The binder covers a largely hydrophobic surface on the short-chain dehydrogenase of Amycolatopsis methanolica: an exposed β-strand edge with helices on either side. The 68-residue minibinder pairs its third strand with that edge and lays a helix along each flank. All structures and outcomes here are computed, and none is measured in an assay.

Target: MINGSVDMARLKPVRDLDVETLRAVFETVVLAPVSLTRLMLPGMLERGSGALLYGFGSSAKNPEPVLAGGGAAQGSLRNDVLALRAAVAGTGVTAAGITIGALIRGSDAEKLFDASEEARRGFDPERVDPADLAEILWGMATTGEPAEQVVGV

Starting binder: MKRVVFLGSSLTEKEAEKFVEKVNKEHGPAGFDPKSDDPVLKEINEKLAEKIKKSNIEEIVVPFAPPF

Folding the sequences together gives this model.
Amino acid sequence: MINGSVDMARLKPVRDLDVETLRAVFETVVLAPVSLTRLMLPGMLERGSGALLYGFGSSAKNPEPVLAGGGAAQGSLRNDVLALRAAVAGTGVTAAGITIGALIRGSDAEKLFDASEEARRGFDPERVDPADLAEILWGMATTGEPAEQVVGV
Amino acid sequence: MKRVVFLGSSLTEKEAEKFVEKVNKEHGPAGFDPKSDDPVLKEINEKLAEKIKKSNIEEIVVPFAPPF
């Protein structure tokens, strides 16, 4: 329960999630990335080179009762990324995911977590520098591995 | 053309399509989500853009969508 868990506009118990909120979350978390992929992938395939690297919060893999909309959307995209990876295997194009279960230093999520006694109650997440994430993403792009990189959790 | 295209979770599908159209026209080294002022994502994008200039990799696209 790290990054997306502090988005007050999208933080809802799964029992209270409505279709309107879910639609809005899917628009920005699923449809926009899919559209970007669709528009960029053909050029990568033609060149036989390119990396499509998708960033997720921990809720993509570890469902939480109070992150239903964000978790559902990210889980859907994560599944699609793995299918895409299989589809482009051997083409010179890499598709891969990175699940970030740590607070990124300097992020709004870190600031909100540190400011909230309720969020900090009984939970002390790992932290990661943006520079270290950049190195990890670069390694994924250059090696094509792993299919899913996990940071933190 | 060597470029890094970075998308956060602030754009709708239609806005992302327009963003990609701009990125493709500009022929520049880096594209970054126009509605994002997130310094963390900007730092990651800039560091990747520096690395790609010295490599055989032509293009990295990062749809970065942590939950809020």

Each step mutates the reference, the best design so far. Mutated residues are always the binder's, and the residues they contact are the target's.

## Step 1: Positions 11 and 40

Leucine 11 to isoleucine alters a loop grazing Glu27, and valine 40 to asparagine replaces a second-helix contact with Ile104, Gly106, Ser107 and Pro130. Predicted binding is much weaker. The binder shifts, Ile11 makes no lasting contact, and Asn40 keeps only Ser107. A polar amide may suit this partly nonpolar patch poorly.

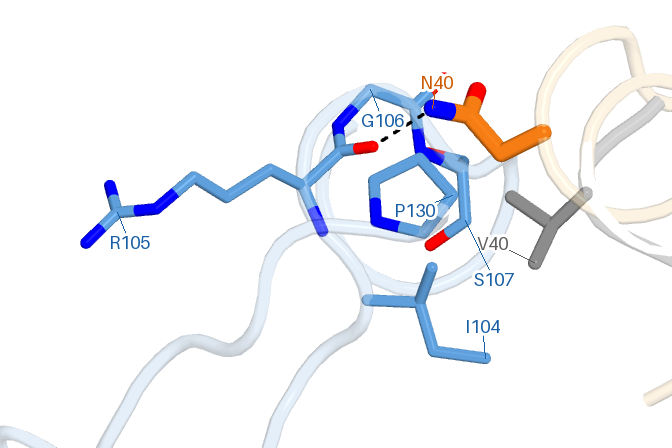
Valine 40 (gray) to asparagine (orange), with target Ile104, Ser107 and Pro130 (blue). Dashes in these pictures mark polar contacts in a single prediction; the discussion ignores those that don't recur across predictions.

## Step 2: Positions 40 and 63

Valine 40 to alanine shortens the same side chain, while proline 63 to isoleucine changes a third-strand residue lying against Pro33, Leu36 and Tyr54. Predicted affinity increases, and both mutations enter the reference. In an adjusted pose, Ala40 retains Ser107 and Pro130. Ile63 keeps proline's contacts and adds a backbone hydrogen bond to Leu53. Proline lacks a backbone NH, so better strand pairing is a plausible reason, though neither mutation is isolated.

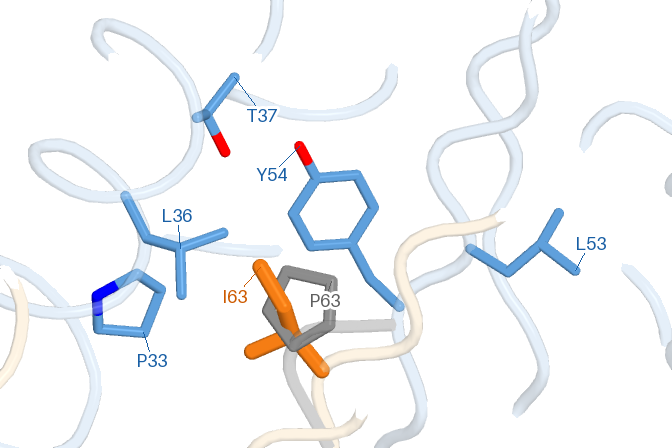
Proline 63 to isoleucine, with target Pro33, Leu36, Leu53 and Tyr54.

## Step 3: Positions 3, 41, 48 and 57

Arginine 3 to tryptophan and leucine 41 to methionine change marginal contacts; leucine 48 to aspartate and isoleucine 57 to threonine change two residues against Trp138. The design underperforms badly in silico. The binder moves, with Trp3 reaching Val29, Pro33 and Leu77, and Met41 meeting Met1 and Ile104. Asp48 and Thr57 both lose Trp138, suggesting that polarity on this hydrophobic face is costly.

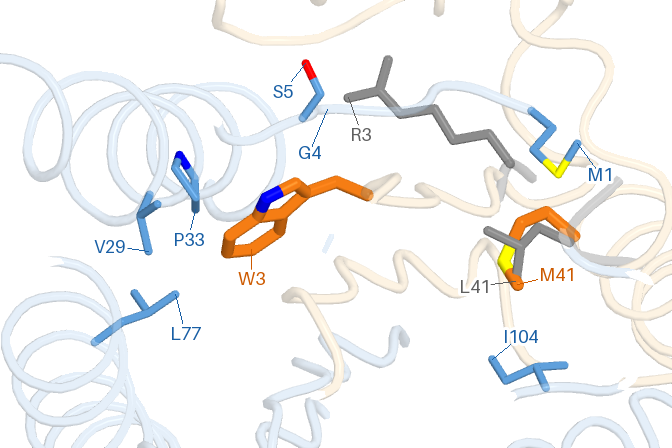
Arginine 3 to tryptophan and leucine 41 to methionine, the old binder overlaid on the new pose, with target Val29, Pro33 and Ile104.

## Step 4: Positions 58 and 64

Glutamate 58 to asparagine affects a faint contact with Arg47 and Ser49. Phenylalanine 64 to aspartate removes a ring resting on Gly55, Ile100 and Leu137. Predicted affinity decreases. As the pose changes, Asn58 engages both neighbors, but Asp64 loses Ile100 and Leu137, probably because a short carboxylate cannot replace aromatic packing.

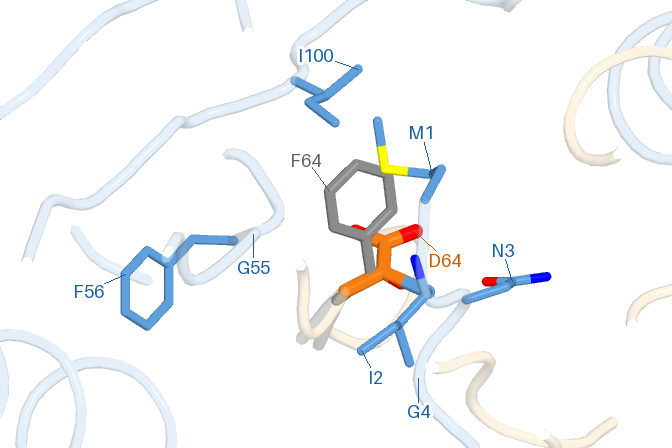
Phenylalanine 64 to aspartate, with target Gly55 and Ile100.

## Step 5: Positions 57 and 65

Isoleucine 57 to phenylalanine enlarges a residue on Trp138, Ala141 and Thr142, and alanine 65 to valine enlarges one on Phe56 and Gln74. The pair underperforms in silico. Phe57 loses Trp138, while Val65 switches to Val29, Pro33 and Leu77. The binder also slips from contacts with Glu27, Thr28 and Leu36, which may outweigh the new packing.

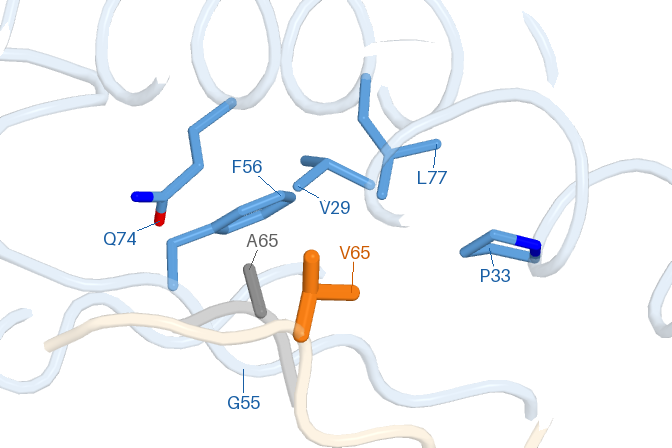
Alanine 65 to valine, with target Val29, Phe56 and Leu77.

## Step 6: Positions 38 and 55

Aspartate 38 to histidine replaces a loop residue hydrogen-bonded to the Asp108 backbone; serine 55 to tryptophan adds bulk against Trp138. Predicted binding is far weaker. The binder cannot be placed reliably, so there are no contacts to explain why.

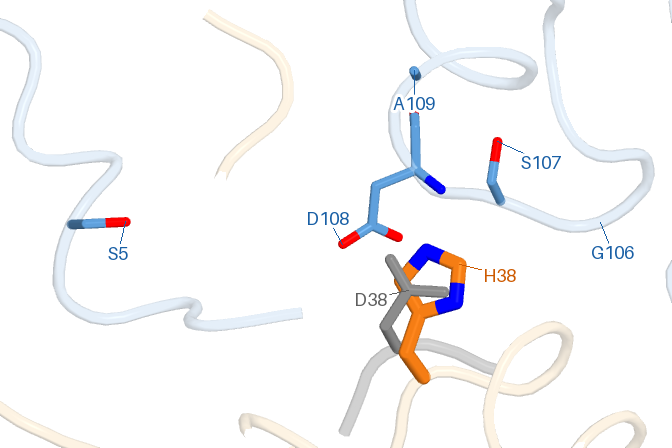
Aspartate 38 to histidine, with target Ser107 and Asp108.

## Step 7: Positions 9 and 35

Serine 9 to isoleucine changes a loop residue whose backbone bonds to Thr28, and lysine 35 to serine shortens one brushing the target's N-terminus. Predicted affinity falls. Neither new residue holds a contact, and the displaced binder loses its hold on Glu27. A branched side chain at 9 may distort the loop.

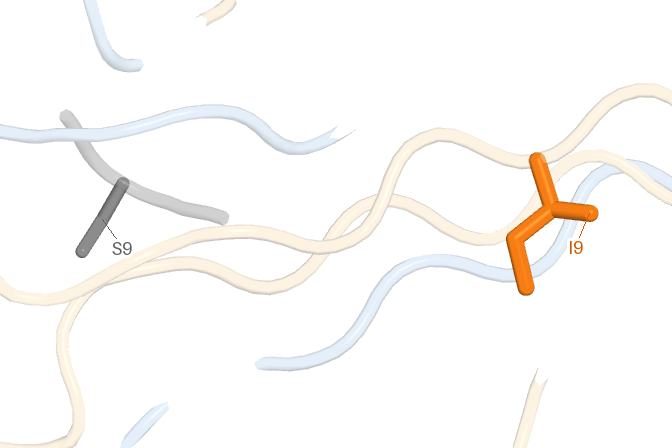
Serine 9 to isoleucine, with the old binder superimposed on the new pose.

## Step 8: Positions 7, 16, 43 and 60

Leucine 7 to alanine, alanine 16 to leucine and glutamate 43 to leucine alter contacts with Leu36, Ala32 and Pro130, respectively. Isoleucine 60 to arginine changes a strand residue against Ala51, Trp138 and Ala141. The result is weaker predicted binding. In the altered pose, only Leu43 among the four keeps firm contact. Lost hydrophobic packing at 7 and 60 probably contributes.

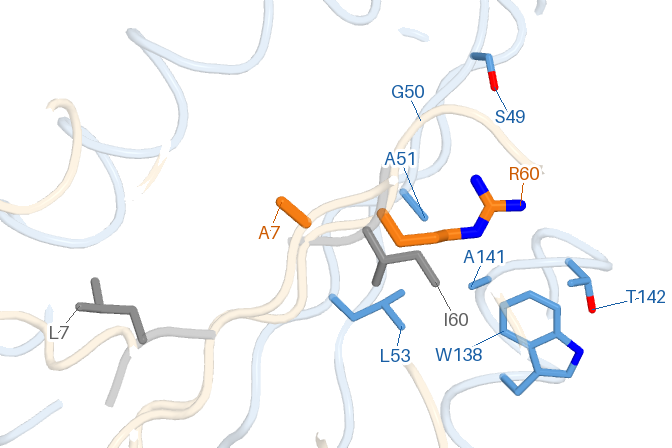
Isoleucine 60 to arginine and leucine 7 to alanine, with target Ala51, Trp138 and Ala141.

## Step 9: Positions 12 and 43

Threonine 12 to aspartate acts beside Glu27, and glutamate 43 to phenylalanine beside Pro130. This variant underperforms the reference in silico. Phe43 adds Ala131, but the binder shifts and Asp12 loses contact, possibly repelled by the like charge of Glu27.

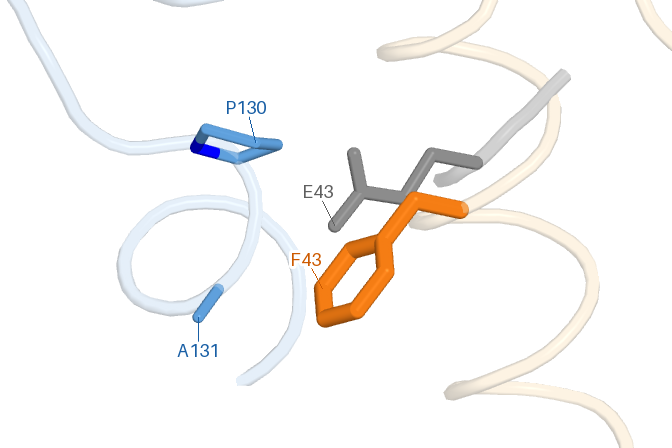
Glutamate 43 to phenylalanine, with target Pro130 and Ala131.

## Step 10: Positions 41 and 55

Leucine 41 to phenylalanine enlarges a helix residue skimming Ser5 and Ile104; serine 55 to alanine removes a hydroxyl beside Trp138. Predicted affinity decreases. Phe41 settles against Met1 and Ile104, and Ala55 keeps Trp138. Contacts lost elsewhere, including those with Thr28 and Thr142, may be responsible.

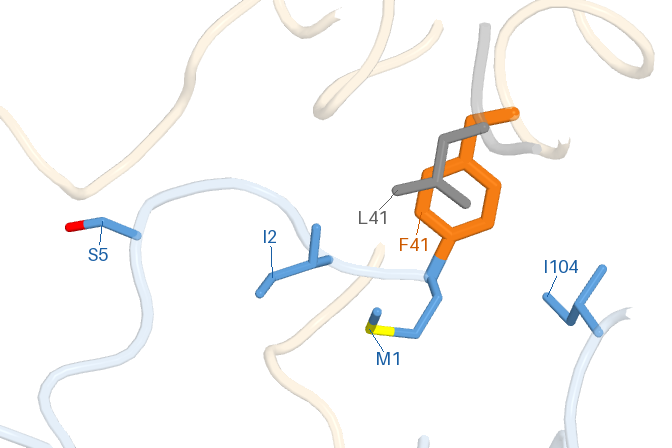
Leucine 41 to phenylalanine, with target Met1 and Ile104.

## Step 11: Positions 61 and 68

Valine 61 to threonine puts a hydroxyl among Met40, Met44 and Leu52. Phenylalanine 68 to tyrosine adds another where the binder's tail meets Leu11, Leu67 and Gly70. Binding is predicted to be weaker. The pose moves, Thr61 keeps its strand bonds but loses Met44, and Tyr68 makes only glancing contacts. Both sites may prefer nonpolar groups.

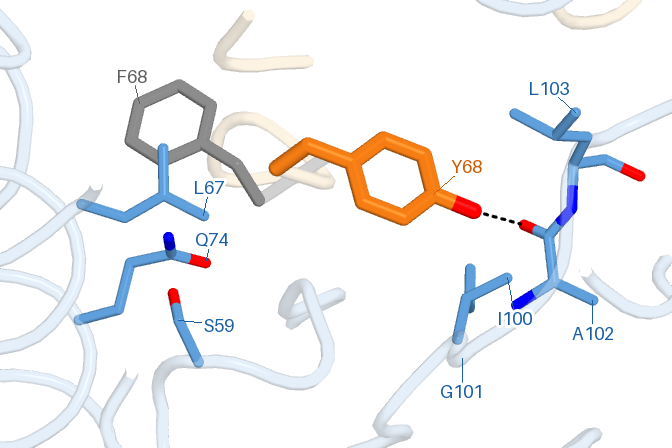
Phenylalanine 68 to tyrosine, with target Ser59, Leu67 and Gln74.

## Step 12: Positions 24 and 52

Asparagine 24 to lysine changes a first-helix residue with no stable partner, and isoleucine 52 to leucine reshapes one against Trp138. The design outperforms in silico and becomes the reference. Leu52 keeps Trp138, while the longer Lys24 hydrogen-bonds to the Leu39 backbone. Either the new bond or a better fit could be responsible.

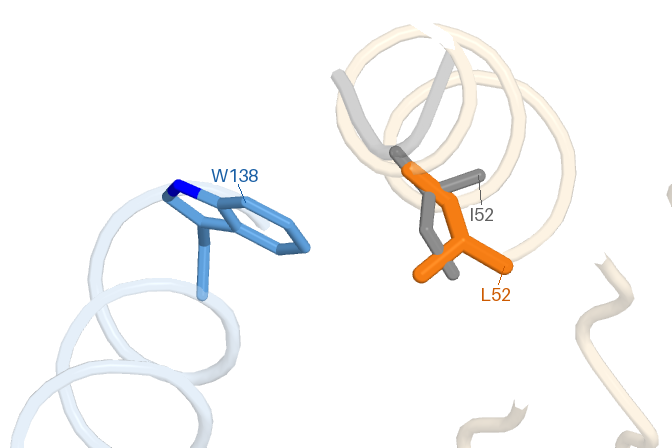
Isoleucine 52 to leucine, with target Trp138.

## Step 13: Positions 7, 9, 40 and 68

The mutations are leucine 7 to isoleucine at Leu36, serine 9 to valine near Thr28, alanine 40 to valine at Ser107 and Pro130, and phenylalanine 68 to isoleucine at Leu11 and Leu67. Predicted affinity drops. Ile7 keeps Leu36, Val9 finds Val29, and Val40 regains Ile104 and Gly106. However, Ile68 loses Leu67 and binder Asp38 releases Ser107 and Asp108, losses that may exceed the gains.

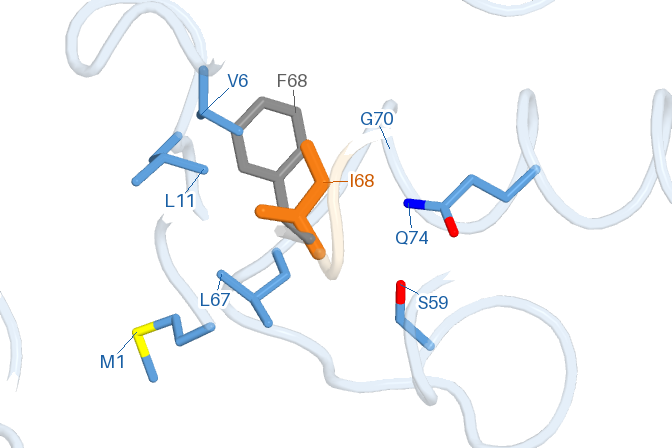
Phenylalanine 68 to isoleucine, with target Leu11 and Leu67.

## Step 14: Positions 38 and 63

Aspartate 38 to asparagine removes a negative charge beside Asp108, and isoleucine 63 to alanine trims a side chain on Pro33 and Tyr54. Predicted binding is about the same, so the reference stands. Asn38 sheds both the repulsion and the hydrogen bond, which may cancel. Ala63 keeps its partners and strand bonds, suggesting that backbone matters more than bulk here.

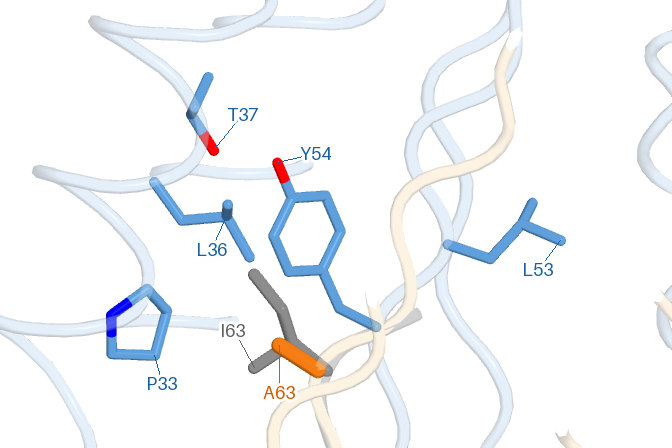
Isoleucine 63 to alanine, with target Pro33, Leu53 and Tyr54.

## Step 15: Positions 9, 31, 57 and 65

Serine 9 to glycine lies near Thr28, and glycine 31 to phenylalanine changes a position without steady contacts. With them come isoleucine 57 to phenylalanine, at Trp138, Ala141 and Thr142, and alanine 65 to valine, at Phe56 and Gln74. Predicted binding is stronger, and all four are carried forward.

Gly9 stays peripheral and Phe31 finds no partner. Phe57 trades Trp138 for Gly50 and Ala51, while Val65 adds Val29 and Leu77 and keeps Phe56. That pair underperforms in step 5, but here the pose holds. Its value apparently depends on the other mutations, here or from step 12, in a way the contacts do not explain.

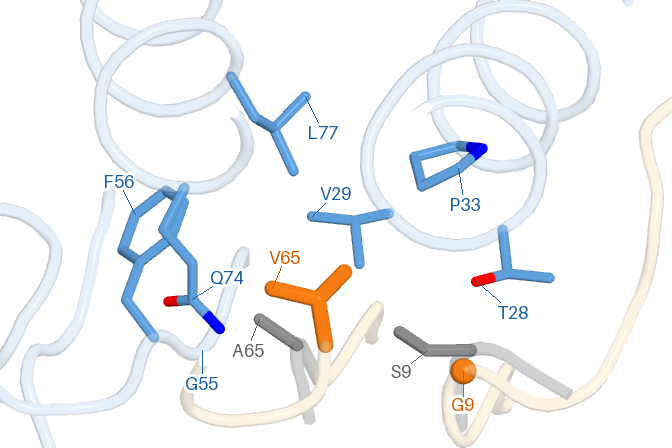
Alanine 65 to valine and serine 9 to glycine, with target Thr28, Val29, Phe56 and Leu77.

## Step 16: Positions 24 and 64

Lysine 24 to glutamate removes the donor to the Leu39 backbone; phenylalanine 64 to tyrosine modifies the ring on Gly55, Ile100 and Leu137. Predicted affinity is essentially unchanged, and neither is kept. Glu24 loses the bond, while Tyr64 rests on Ile100 and Ile104. The bond may be dispensable, or offset by contacts gained elsewhere.

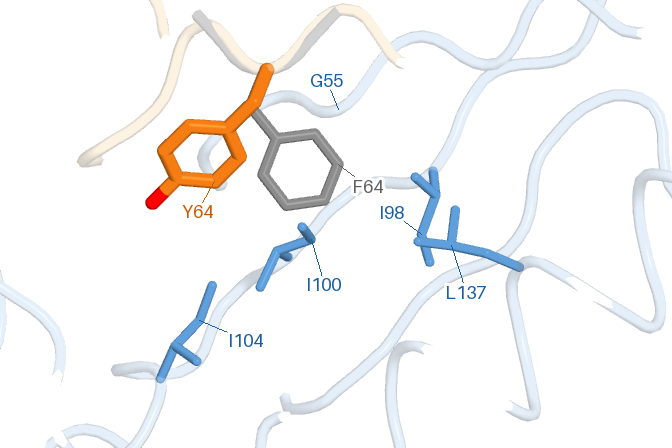
Phenylalanine 64 to tyrosine, with target Ile100, Ile104 and Leu137.

## What the predictions favor

The best design comes from step 15, with a confidently modelled interface and far stronger predicted binding than the start. It carries Gly9, Lys24, Phe31, Ala40, Leu52, Phe57, Ile63 and Val65.

Final binder: MKRVVFLGGSLTEKEAEKFVEKVKKEHGPAFFDPKSDDPALKEINEKLAEKLKKSNFEEIVVIFVPPF

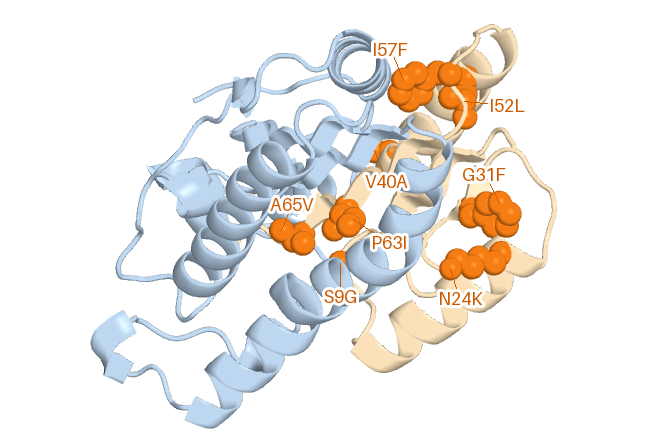
The final complex, target pale blue and binder pale orange, with side chains changed from the start as orange spheres.

The predictions favor a strand whose positions 59, 61, 63 and 65 hydrogen-bond to target Ala51, Leu53 and Gly55. Along it, they favor nonpolar side chains at 60 and 61, a residue with a backbone NH at 63, and an aromatic ring at 64. Binder Ile44, Leu48 and Leu52 supply hydrophobic cover from target Pro130 to Trp138, while binder Leu7, Ala16 and Val20 cover the opposite flank. Binder Lys51 and Glu59 add salt bridges to Glu135 and Arg47.

The better designs keep small residues at 9 and 40 and phenylalanine at 68; extra bulk at 57 and 65 depends on context. Since every mutation arrives with others, the cautions are inferences: the predictions disfavor charge at 48, 60 and 64, a hydroxyl at 61, aspartate at 12 beside target Glu27, and added packing that pulls the binder off its existing contacts.